A surface rich in arginine and lysine poses an awkward chemical problem: a binder must compensate the charged tips for the water they lose while also covering the greasy stems beneath them. This site on a peroxiredoxin from Lactobacillales mixes such residues with hydrophobic and amide side chains on helices, beside strands bearing glutamates.

The target sequence is: MKLVLGENGVELVHPAGNWHLKQTIGYSPVEALVASVAACSIYVYKNILENSGIAFELVDATVNYERDADKKAQPVSEITINFEMKVAAADQKKASRALRLIAPNCPVIQTLDASVVVEETVSFVD

The starting antibody Fv is: VH: QITLKESGPTLVKPTQTLTLTCTFSGFSLSERRVGMSWIRQPPGKALEWLALIRSDDDVLNNPSLKSRLTVTKDTSKNQVVLTMTNMDPVDTATYYCARAYGGNHPDYWGQGTLVTVSS VL: DIQMTQSPSSLSTSVGDRVTITCRASQGSSNVLAWYQQKPGKAPKLLIYEVTKLQSGVASRFSGSGSGTDFTFTISSLQPEDVATYFCQQASIDTSTFGQGTKLEIK

Predicted starting complex, target first:
Amino acid sequence: MKLVLGENGVELVHPAGNWHLKQTIGYSPVEALVASVAACSIYVYKNILENSGIAFELVDATVNYERDADKKAQPVSEITINFEMKVAAADQKKASRALRLIAPNCPVIQTLDASVVVEETVSFVD
Amino acid sequence: QITLKESGPTLVKPTQTLTLTCTFSGFSLSERRVGMSWIRQPPGKALEWLALIRSDDDVLNNPSLKSRLTVTKDTSKNQVVLTMTNMDPVDTATYYCARAYGGNHPDYWGQGTLVTVSS
Amino acid sequence: DIQMTQSPSSLSTSVGDRVTITCRASQGSSNVLAWYQQKPGKAPKLLIYEVTKLQSGVASRFSGSGSGTDFTFTISSLQPEDVATYFCQQASIDTSTFGQGTKLEIK
Repeated sequence: MKLVLGENGVELVHPAGNWHLKQTIGYSPVEALVASVAACSIYVYKNILENSGIAFELVDATVNYERDADKKAQPVSEITINFEMKVAAADQKKASRALRLIAPNCPVIQTLDASVVVEETVSFVD
Repeated sequence: QITLKESGPTLVKPTQTLTLTCTFSGFSLSERRVGMSWIRQPPGKALEWLALIRSDDDVLNNPSLKSRLTVTKDTSKNQVVLTMTNMDPVDTATYYCARAYGGNHPDYWGQGTLVTVSS
Repeated sequence: DIQMTQSPSSLSTSVGDRVTITCRASQGSSNVLAWYQQKPGKAPKLLIYEVTKLQSGVASRFSGSGSGTDFTFTISSLQPEDVATYFCQQASIDTSTFGQGTKLEIK
């Protein structure tokens, strides 16, 4: 992977279009980290549900984060992910239980310092 | 200072219903990522997972025993109750309650209570 | 459901020896695997969680490794206080399963 300093900040070079790693024109480096946690969690959750035979549709996922104001670098201290899902009523309880398996099976989450709290939730829609 | 203690009868006759209470302190079952497990161990044998109650009141049961198990909680009293119907001599075991880390792994255990099922 | 098979069922070794205990899952697991120590007459104690993570207050001579169906628990240098039965434990979506246990003795 190649990064360059462009006219509008740092860019991650990609044939389909460069990723702008600057707020407003794209996402900041911290936001990209948080997004990678959420994306990995989506893939892991998808795999768990598929292997369990649960039909689903991901409507979207919303990720939020907190930073530790008590440290100079203000590192990310908490990441929360909500999955908005369409799942048949009979399967919703099992889909909710499956959330507990995401973090142990997500390589991005497992790379984070143990002090970083990652929390997953699911909302079901019709 | 997380503590858990099992209480209830130590002798039960075949066919009777066992009721065990776990009283705990140092945490609340209203905290997310916290659950309470029941585990048993027949004398000299392996641990057997019985159930998990989660903070959202969902109860996961050992599928081979689910028809015999009921787990409830009283968050205001810091208590979880296991009820097991139709007791048999093979159910003689030490019964443990334990806090489940991340809802997955028992990390703090009670001392256990031996329940003997005999005529 | 997933069956957990530990091996060996019992083991007798000397102080200072490296000890290895394995657990095999009957089908691929979720990497939600823990190791417990149970001393005679006592409740089990969590040593390792999420395959490799050391529980707070646990000695660094204990470690875990593995993935998929095969998991290993290691004591790098056996101490007299490590006489115990060791259990693995796996969690799935709806259930949890313990291995049969491994009795460790010292000579």

All structures and outcomes here are computed predictions, and none comes from an experiment. Numbering runs sequentially along each chain, without an antibody scheme. Binder residues are marked VH or VL, and unmarked residues belong to the target. Each mutant is made from, and compared with, the best design so far, called the incumbent.

At the start, VH Asp58 and VL Asp94 form salt bridges with Arg97, while CDR-H3 and CDR-L3 hydrogen-bond to Arg100. VL Ile93 lies against the helices, and CDR-H1 reaches Val118 and Glu119.

The first mutant, VL p.Asn31Asp + VL p.Asp94Ala, is predicted to bind far more weakly. VL Asn31 only grazes Pro104 and Asn105, whereas VL Asp94 pairs with Lys94 and Arg97. Losing that carboxylate is a plausible cause, but the mutant has no reliable pose to inspect.

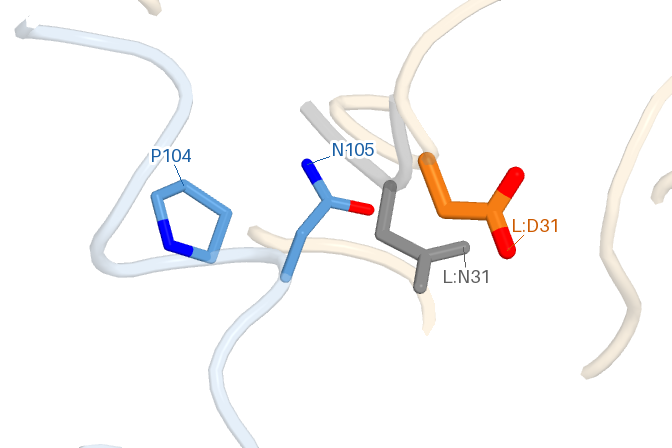
VL p.Asn31Asp is shown near Pro104 and Asn105, with the old side chain gray, the new one orange and target residues blue. These views use one predicted model apiece and draw its polar contacts as dashes; the discussion ignores those that don't recur across predictions.

VH p.Arg33Tyr + VH p.Leu60Trp + VL p.Ser92Phe is predicted to be strongly deleterious. The original residues meet the Val118 backbone, Arg97 and Arg100, respectively. The new rings may overcrowd the interface, though their placement is uncertain.

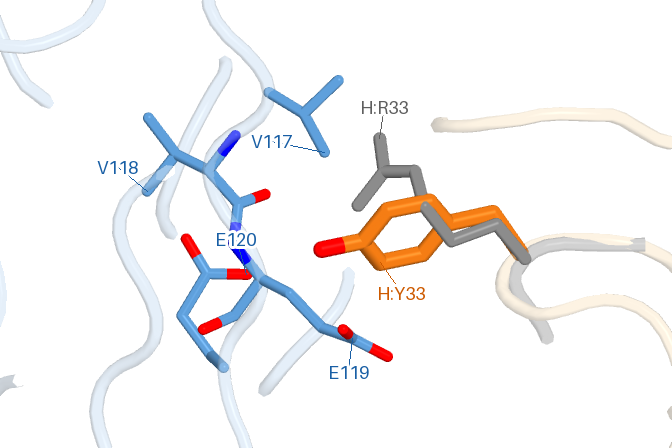
VH p.Arg33Tyr is laid onto the incumbent's pose beside Val118, Glu119 and Glu120.

With VH p.Asp58Glu + VL p.Val32Trp, predicted binding is much weaker, and no dependable complex emerges. Glutamate keeps the charge that pairs with Arg97 but extends its reach, while tryptophan may be too large for the space valine occupies against Leu101 and Pro104.

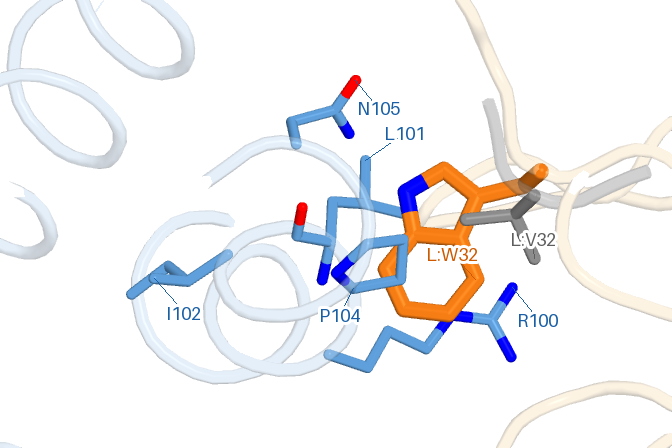
VL p.Val32Trp is overlaid on the incumbent's pose near Leu101 and Pro104.

VH p.Asp58Asn + VH p.Leu60Ile is predicted to bind more weakly. At VH 58, the salt bridge to Arg97 becomes a neutral side chain's hydrogen bond, and packing against Lys93 disappears. VH Ile60 rests on Arg97 just as leucine does, so the lost charge seems the likelier cause.

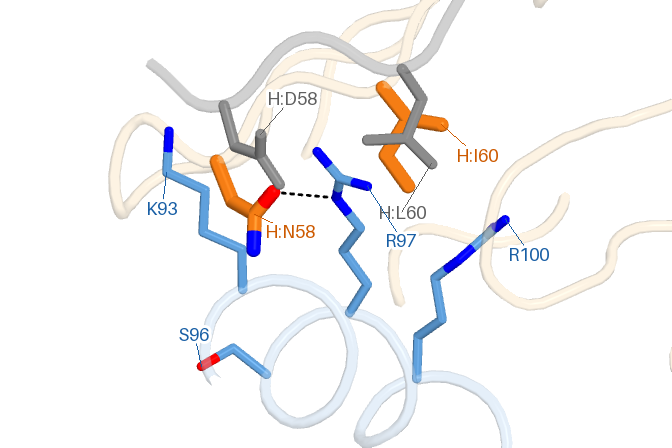
VH p.Asp58Asn + VH p.Leu60Ile appears with Lys93, Ser96, Arg97 and Arg100.

For VH p.Arg33Lys + VH p.Gly103Arg + VL p.Ile93Leu, the prediction is strongly deleterious. The backbone of VH Gly103 bonds to Arg100, so arginine there could bring like charges together. Leucine also reshapes the side chain at VL 93, which fits among Ile48, Lys94, Arg97 and Ala98. Without a trustworthy pose, both explanations remain guesses.

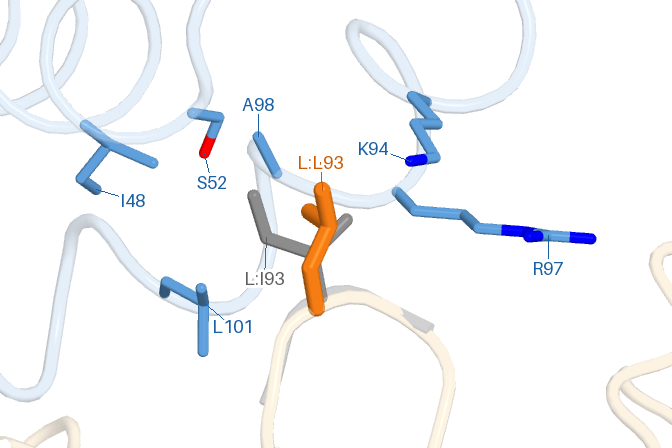
VL p.Ile93Leu is drawn among Ile48, Lys94, Arg97 and Ala98.

VH p.Asn104Asp + VL p.Asp94Trp is predicted to bind far more weakly. An acid near Arg100 sounds attractive, but VH Asn104 bonds to that residue's backbone as well as its side chain, and aspartate lacks the amide's donor group. Tryptophan meanwhile removes a charge partner for Lys94 and Arg97. The new contacts cannot be assigned.

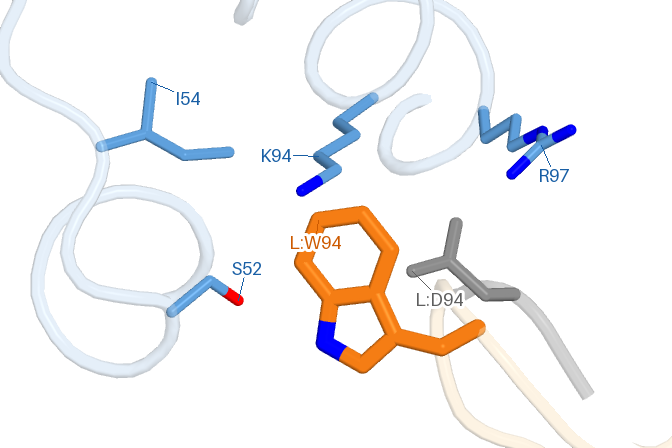
VL p.Asp94Trp is shown beside Lys94 and Arg97.

The mutant VL p.Val32Phe + VL p.Ile93Gln is predicted to be highly deleterious and finds no convincing orientation. Both original side chains make compact, nonpolar contacts with the helices, so added bulk near Pro104 or a polar amide near Ile48 and Ala98 could be responsible.

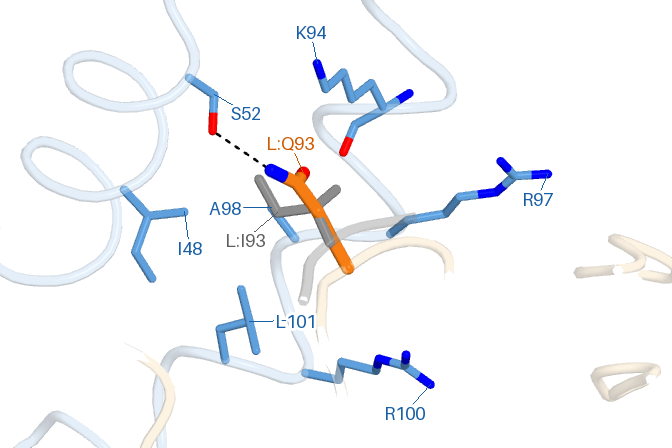
VL p.Ile93Gln is pictured with Ile48, Lys94, Arg97 and Ala98.

VH p.Asp58Tyr + VL p.Asn31Ser gives much weaker predicted binding, with no settled geometry. Since VL Asn31 sits at the fringe, suspicion falls on trading a salt bridge to Arg97 for a bulky, neutral ring.

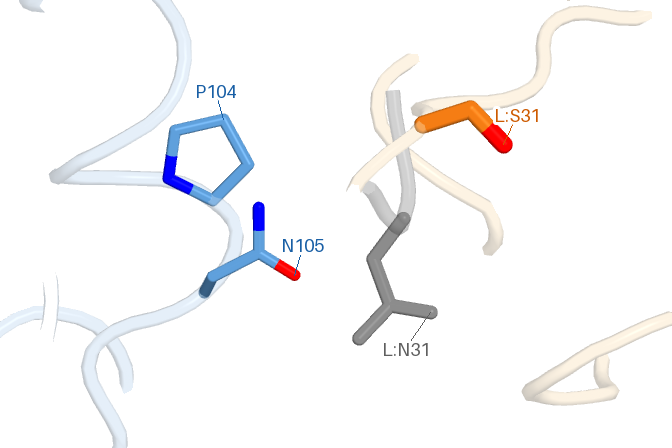
VL p.Asn31Ser is placed on the incumbent's pose near Pro104 and Asn105.

VH p.Arg32Tyr + VH p.Gly103Trp is predicted to be roughly neutral. VH Tyr32 still lies against Glu119 but exchanges the salt bridge for a hydrogen bond to the Glu120 backbone. VH Trp103 keeps its backbone bond to Arg100 and adds packing there, while VL Asp94 loses its bridge to Lys94. Gains and losses may cancel, and the starting design remains the incumbent.

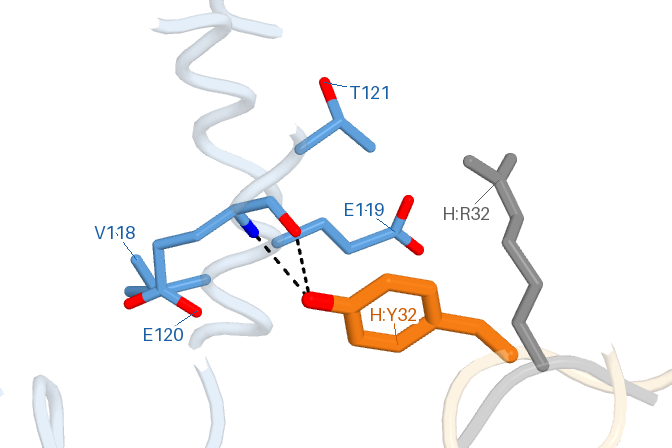
VH p.Arg32Tyr is seen alongside Val118, Glu119 and Glu120.

VH p.Asp58Asn + VH p.Asn104Val + VL p.Thr95Asp is predicted to be deleterious. VH Asn58 scarcely reaches Arg97, VH Val104 retains packing against Arg100 without the hydrogen bonds, and VL 95 loses its backbone bond to Arg100. The arginines appear to be left short of polar partners.

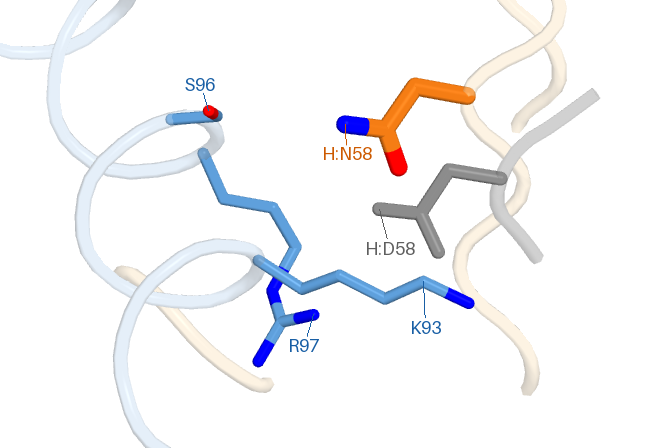
VH p.Asp58Asn is shown with Lys93, Ser96 and Arg97.

VH p.Leu60Ile + VL p.Ser92Gly is predicted to bind more tightly and becomes the incumbent. The two positions keep their respective contacts with Arg97 and Arg100. Nearby, a backbone bond to Arg100 passes from VL Thr95 to VL Ile93, while VL Val32 leaves Leu101 and VL Asp94 loses its bridge to Lys94. Glycine may let the loop settle around Arg100, but the contacts do not clearly explain the gain.

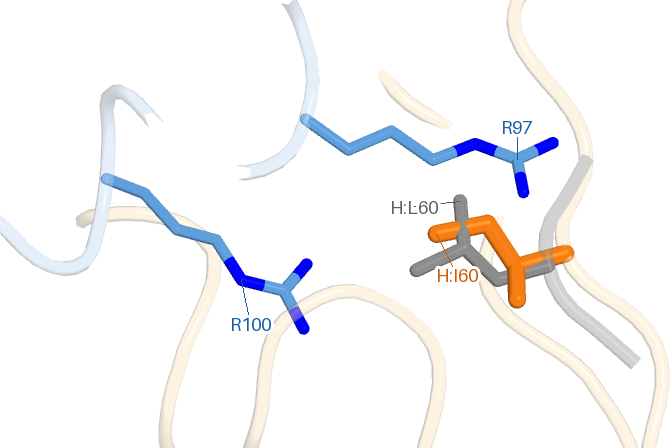
VH p.Leu60Ile is drawn next to Arg97 and Arg100.

VH p.Arg33Lys + VL p.Ser30Tyr is predicted to be beneficial, and both replacements carry forward. In the incumbent, VH Arg33 merely brushes the strand, whereas lysine bonds to the Val118 backbone and pairs with Glu120. VL Tyr30 preserves serine's backbone bond to Asn105 and extends its packing from Ile48 to Asn47, Asn51 and Asn105. A broad ring suits flat amides and an aliphatic neighbour, though either replacement could supply the benefit.

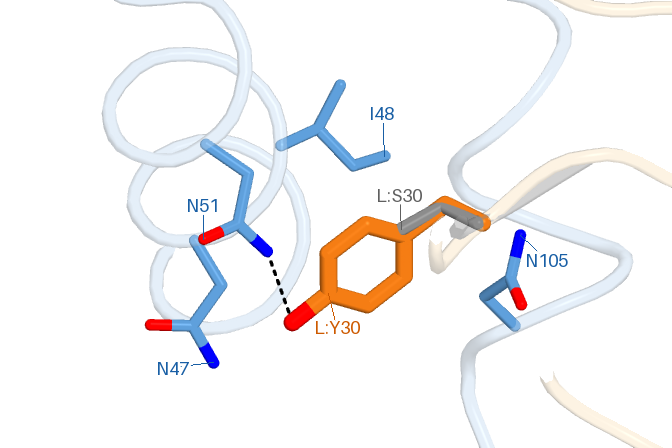
VL p.Ser30Tyr appears with Asn47, Ile48, Asn51 and Asn105.

With VH p.Lys33Arg + VL p.Tyr30Asp, the Fv is predicted to bind more weakly. Arginine keeps the Glu120 salt bridge but loses the bond to Val118. VL Asp30 hydrogen-bonds to Asn51 yet packs only against Ile48, apparently a poor exchange for the ring's coverage.

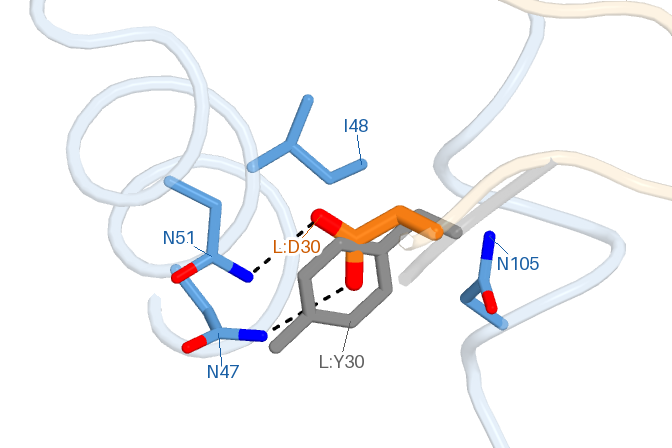
VL p.Tyr30Asp is pictured near Asn47, Ile48, Asn51 and Asn105.

VH p.Val59Ala + VL p.Tyr30Thr is predicted to be deleterious. Threonine covers Ile48 and Asn105 but misses Asn47 and Asn51. VH 59 loses its backbone bond to Arg97, which now pairs with VH Asp57 and VL Asp94 in place of VH Asp58. Either the reduced coverage or this rearrangement could matter.

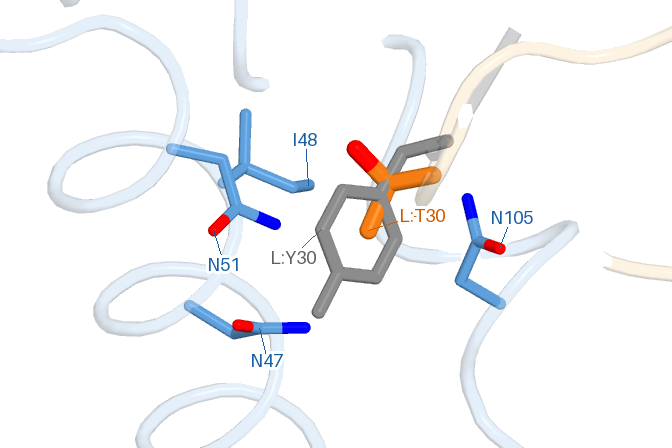
VL p.Tyr30Thr is shown among Asn47, Ile48, Asn51 and Asn105.

For VH p.Arg32Phe + VH p.Ile60Phe + VL p.Tyr30Gln, predicted binding is far weaker. VH Phe32 lies along the strand but cannot reproduce arginine's salt bridges to Glu78 and Glu119. VL Gln30 keeps the backbone bond to Asn105 but shifts its packing to Leu101, and VH Phe60 still meets Arg97. Lost charge pairing and lost coverage may compound each other.

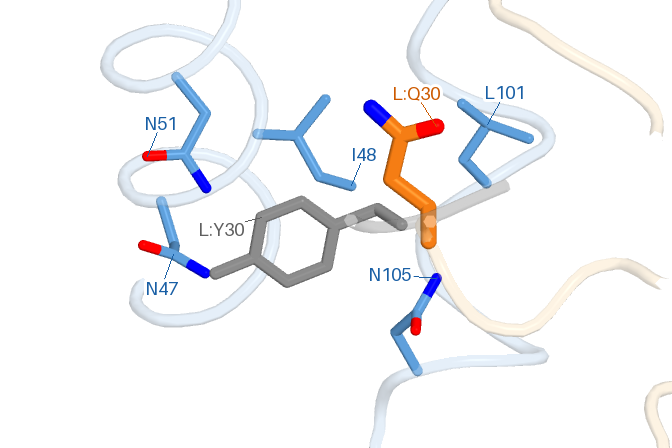
VL p.Tyr30Gln is drawn with Asn47, Ile48, Asn51, Leu101 and Asn105.

VH p.Arg54Leu + VH p.Ala100Leu + VL p.Leu33Phe is predicted to bind more tightly and takes over as incumbent. VH Arg54 holds a positive charge close to Arg100, and leucine keeps the packing without that charge. Relief of repulsion plausibly outweighs the loss of the VH Val59 backbone bond to Arg97. Neither VH 100 nor VL 33 touches the target consistently, before or after, but indirect effects cannot be excluded.

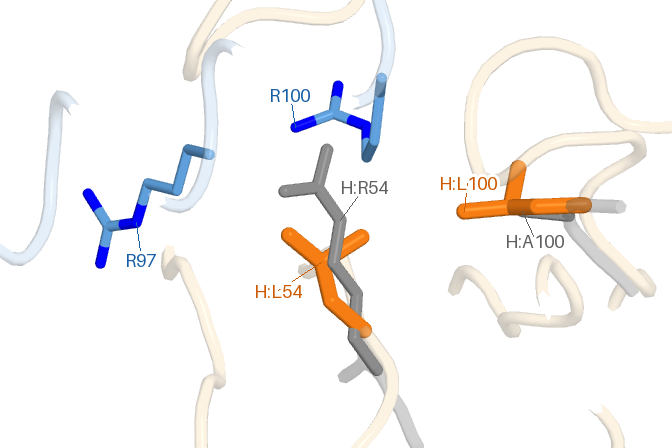
VH p.Arg54Leu + VH p.Ala100Leu is shown with the target's Arg97 and Arg100.

This incumbent is the best design overall and is predicted to bind far more tightly than the start. It carries VH p.Arg33Lys + VH p.Arg54Leu + VH p.Leu60Ile + VH p.Ala100Leu + VL p.Ser30Tyr + VL p.Leu33Phe + VL p.Ser92Gly.

Its sequence is: VH: QITLKESGPTLVKPTQTLTLTCTFSGFSLSERKVGMSWIRQPPGKALEWLALILSDDDVINNPSLKSRLTVTKDTSKNQVVLTMTNMDPVDTATYYCARLYGGNHPDYWGQGTLVTVSS VL: DIQMTQSPSSLSTSVGDRVTITCRASQGSYNVFAWYQQKPGKAPKLLIYEVTKLQSGVASRFSGSGSGTDFTFTISSLQPEDVATYFCQQAGIDTSTFGQGTKLEIK

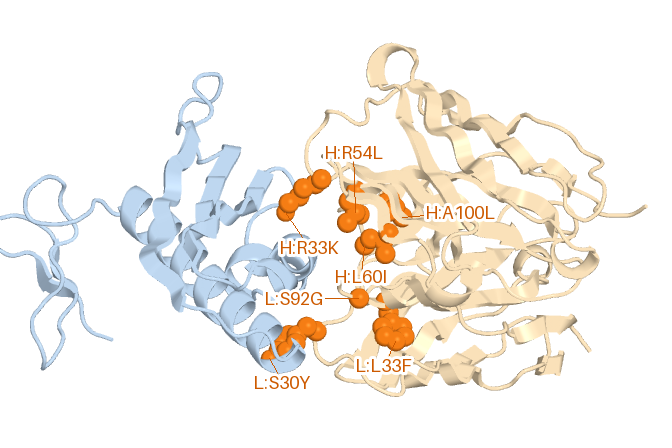
The whole final complex has the target in pale blue, the binder in pale orange and side chains that differ from the start as orange spheres.

Because replacements always come in groups here, preferences at single positions are inferences. The predictions favor an interface centred on Arg97 and Arg100. Arg97 takes a short carboxylate at VH 58 and an aliphatic side chain at VH 60. Arg100 takes uncharged packing at VH 54, an amide at VH 104, and backbone hydrogen bonds from VH 103, VL Gly92 and VL Ile93.

Around that centre, they favor isoleucine at VL 93 against the helices, compact valine at VL 32 on Pro104, and tyrosine at VL 30 across Ile48 and the neighbouring asparagines. Arginine at VH 32 and lysine at VH 33 complement the strand glutamates, although tyrosine at VH 32 is tolerated in one combination. The predictions argue against positive charge beside Arg100, large rings at VL 32 or VL 92, smaller side chains in place of VL Tyr30, and removal of VH Asp58, VH Asn104 or, at least in the starting interface, VL Asp94.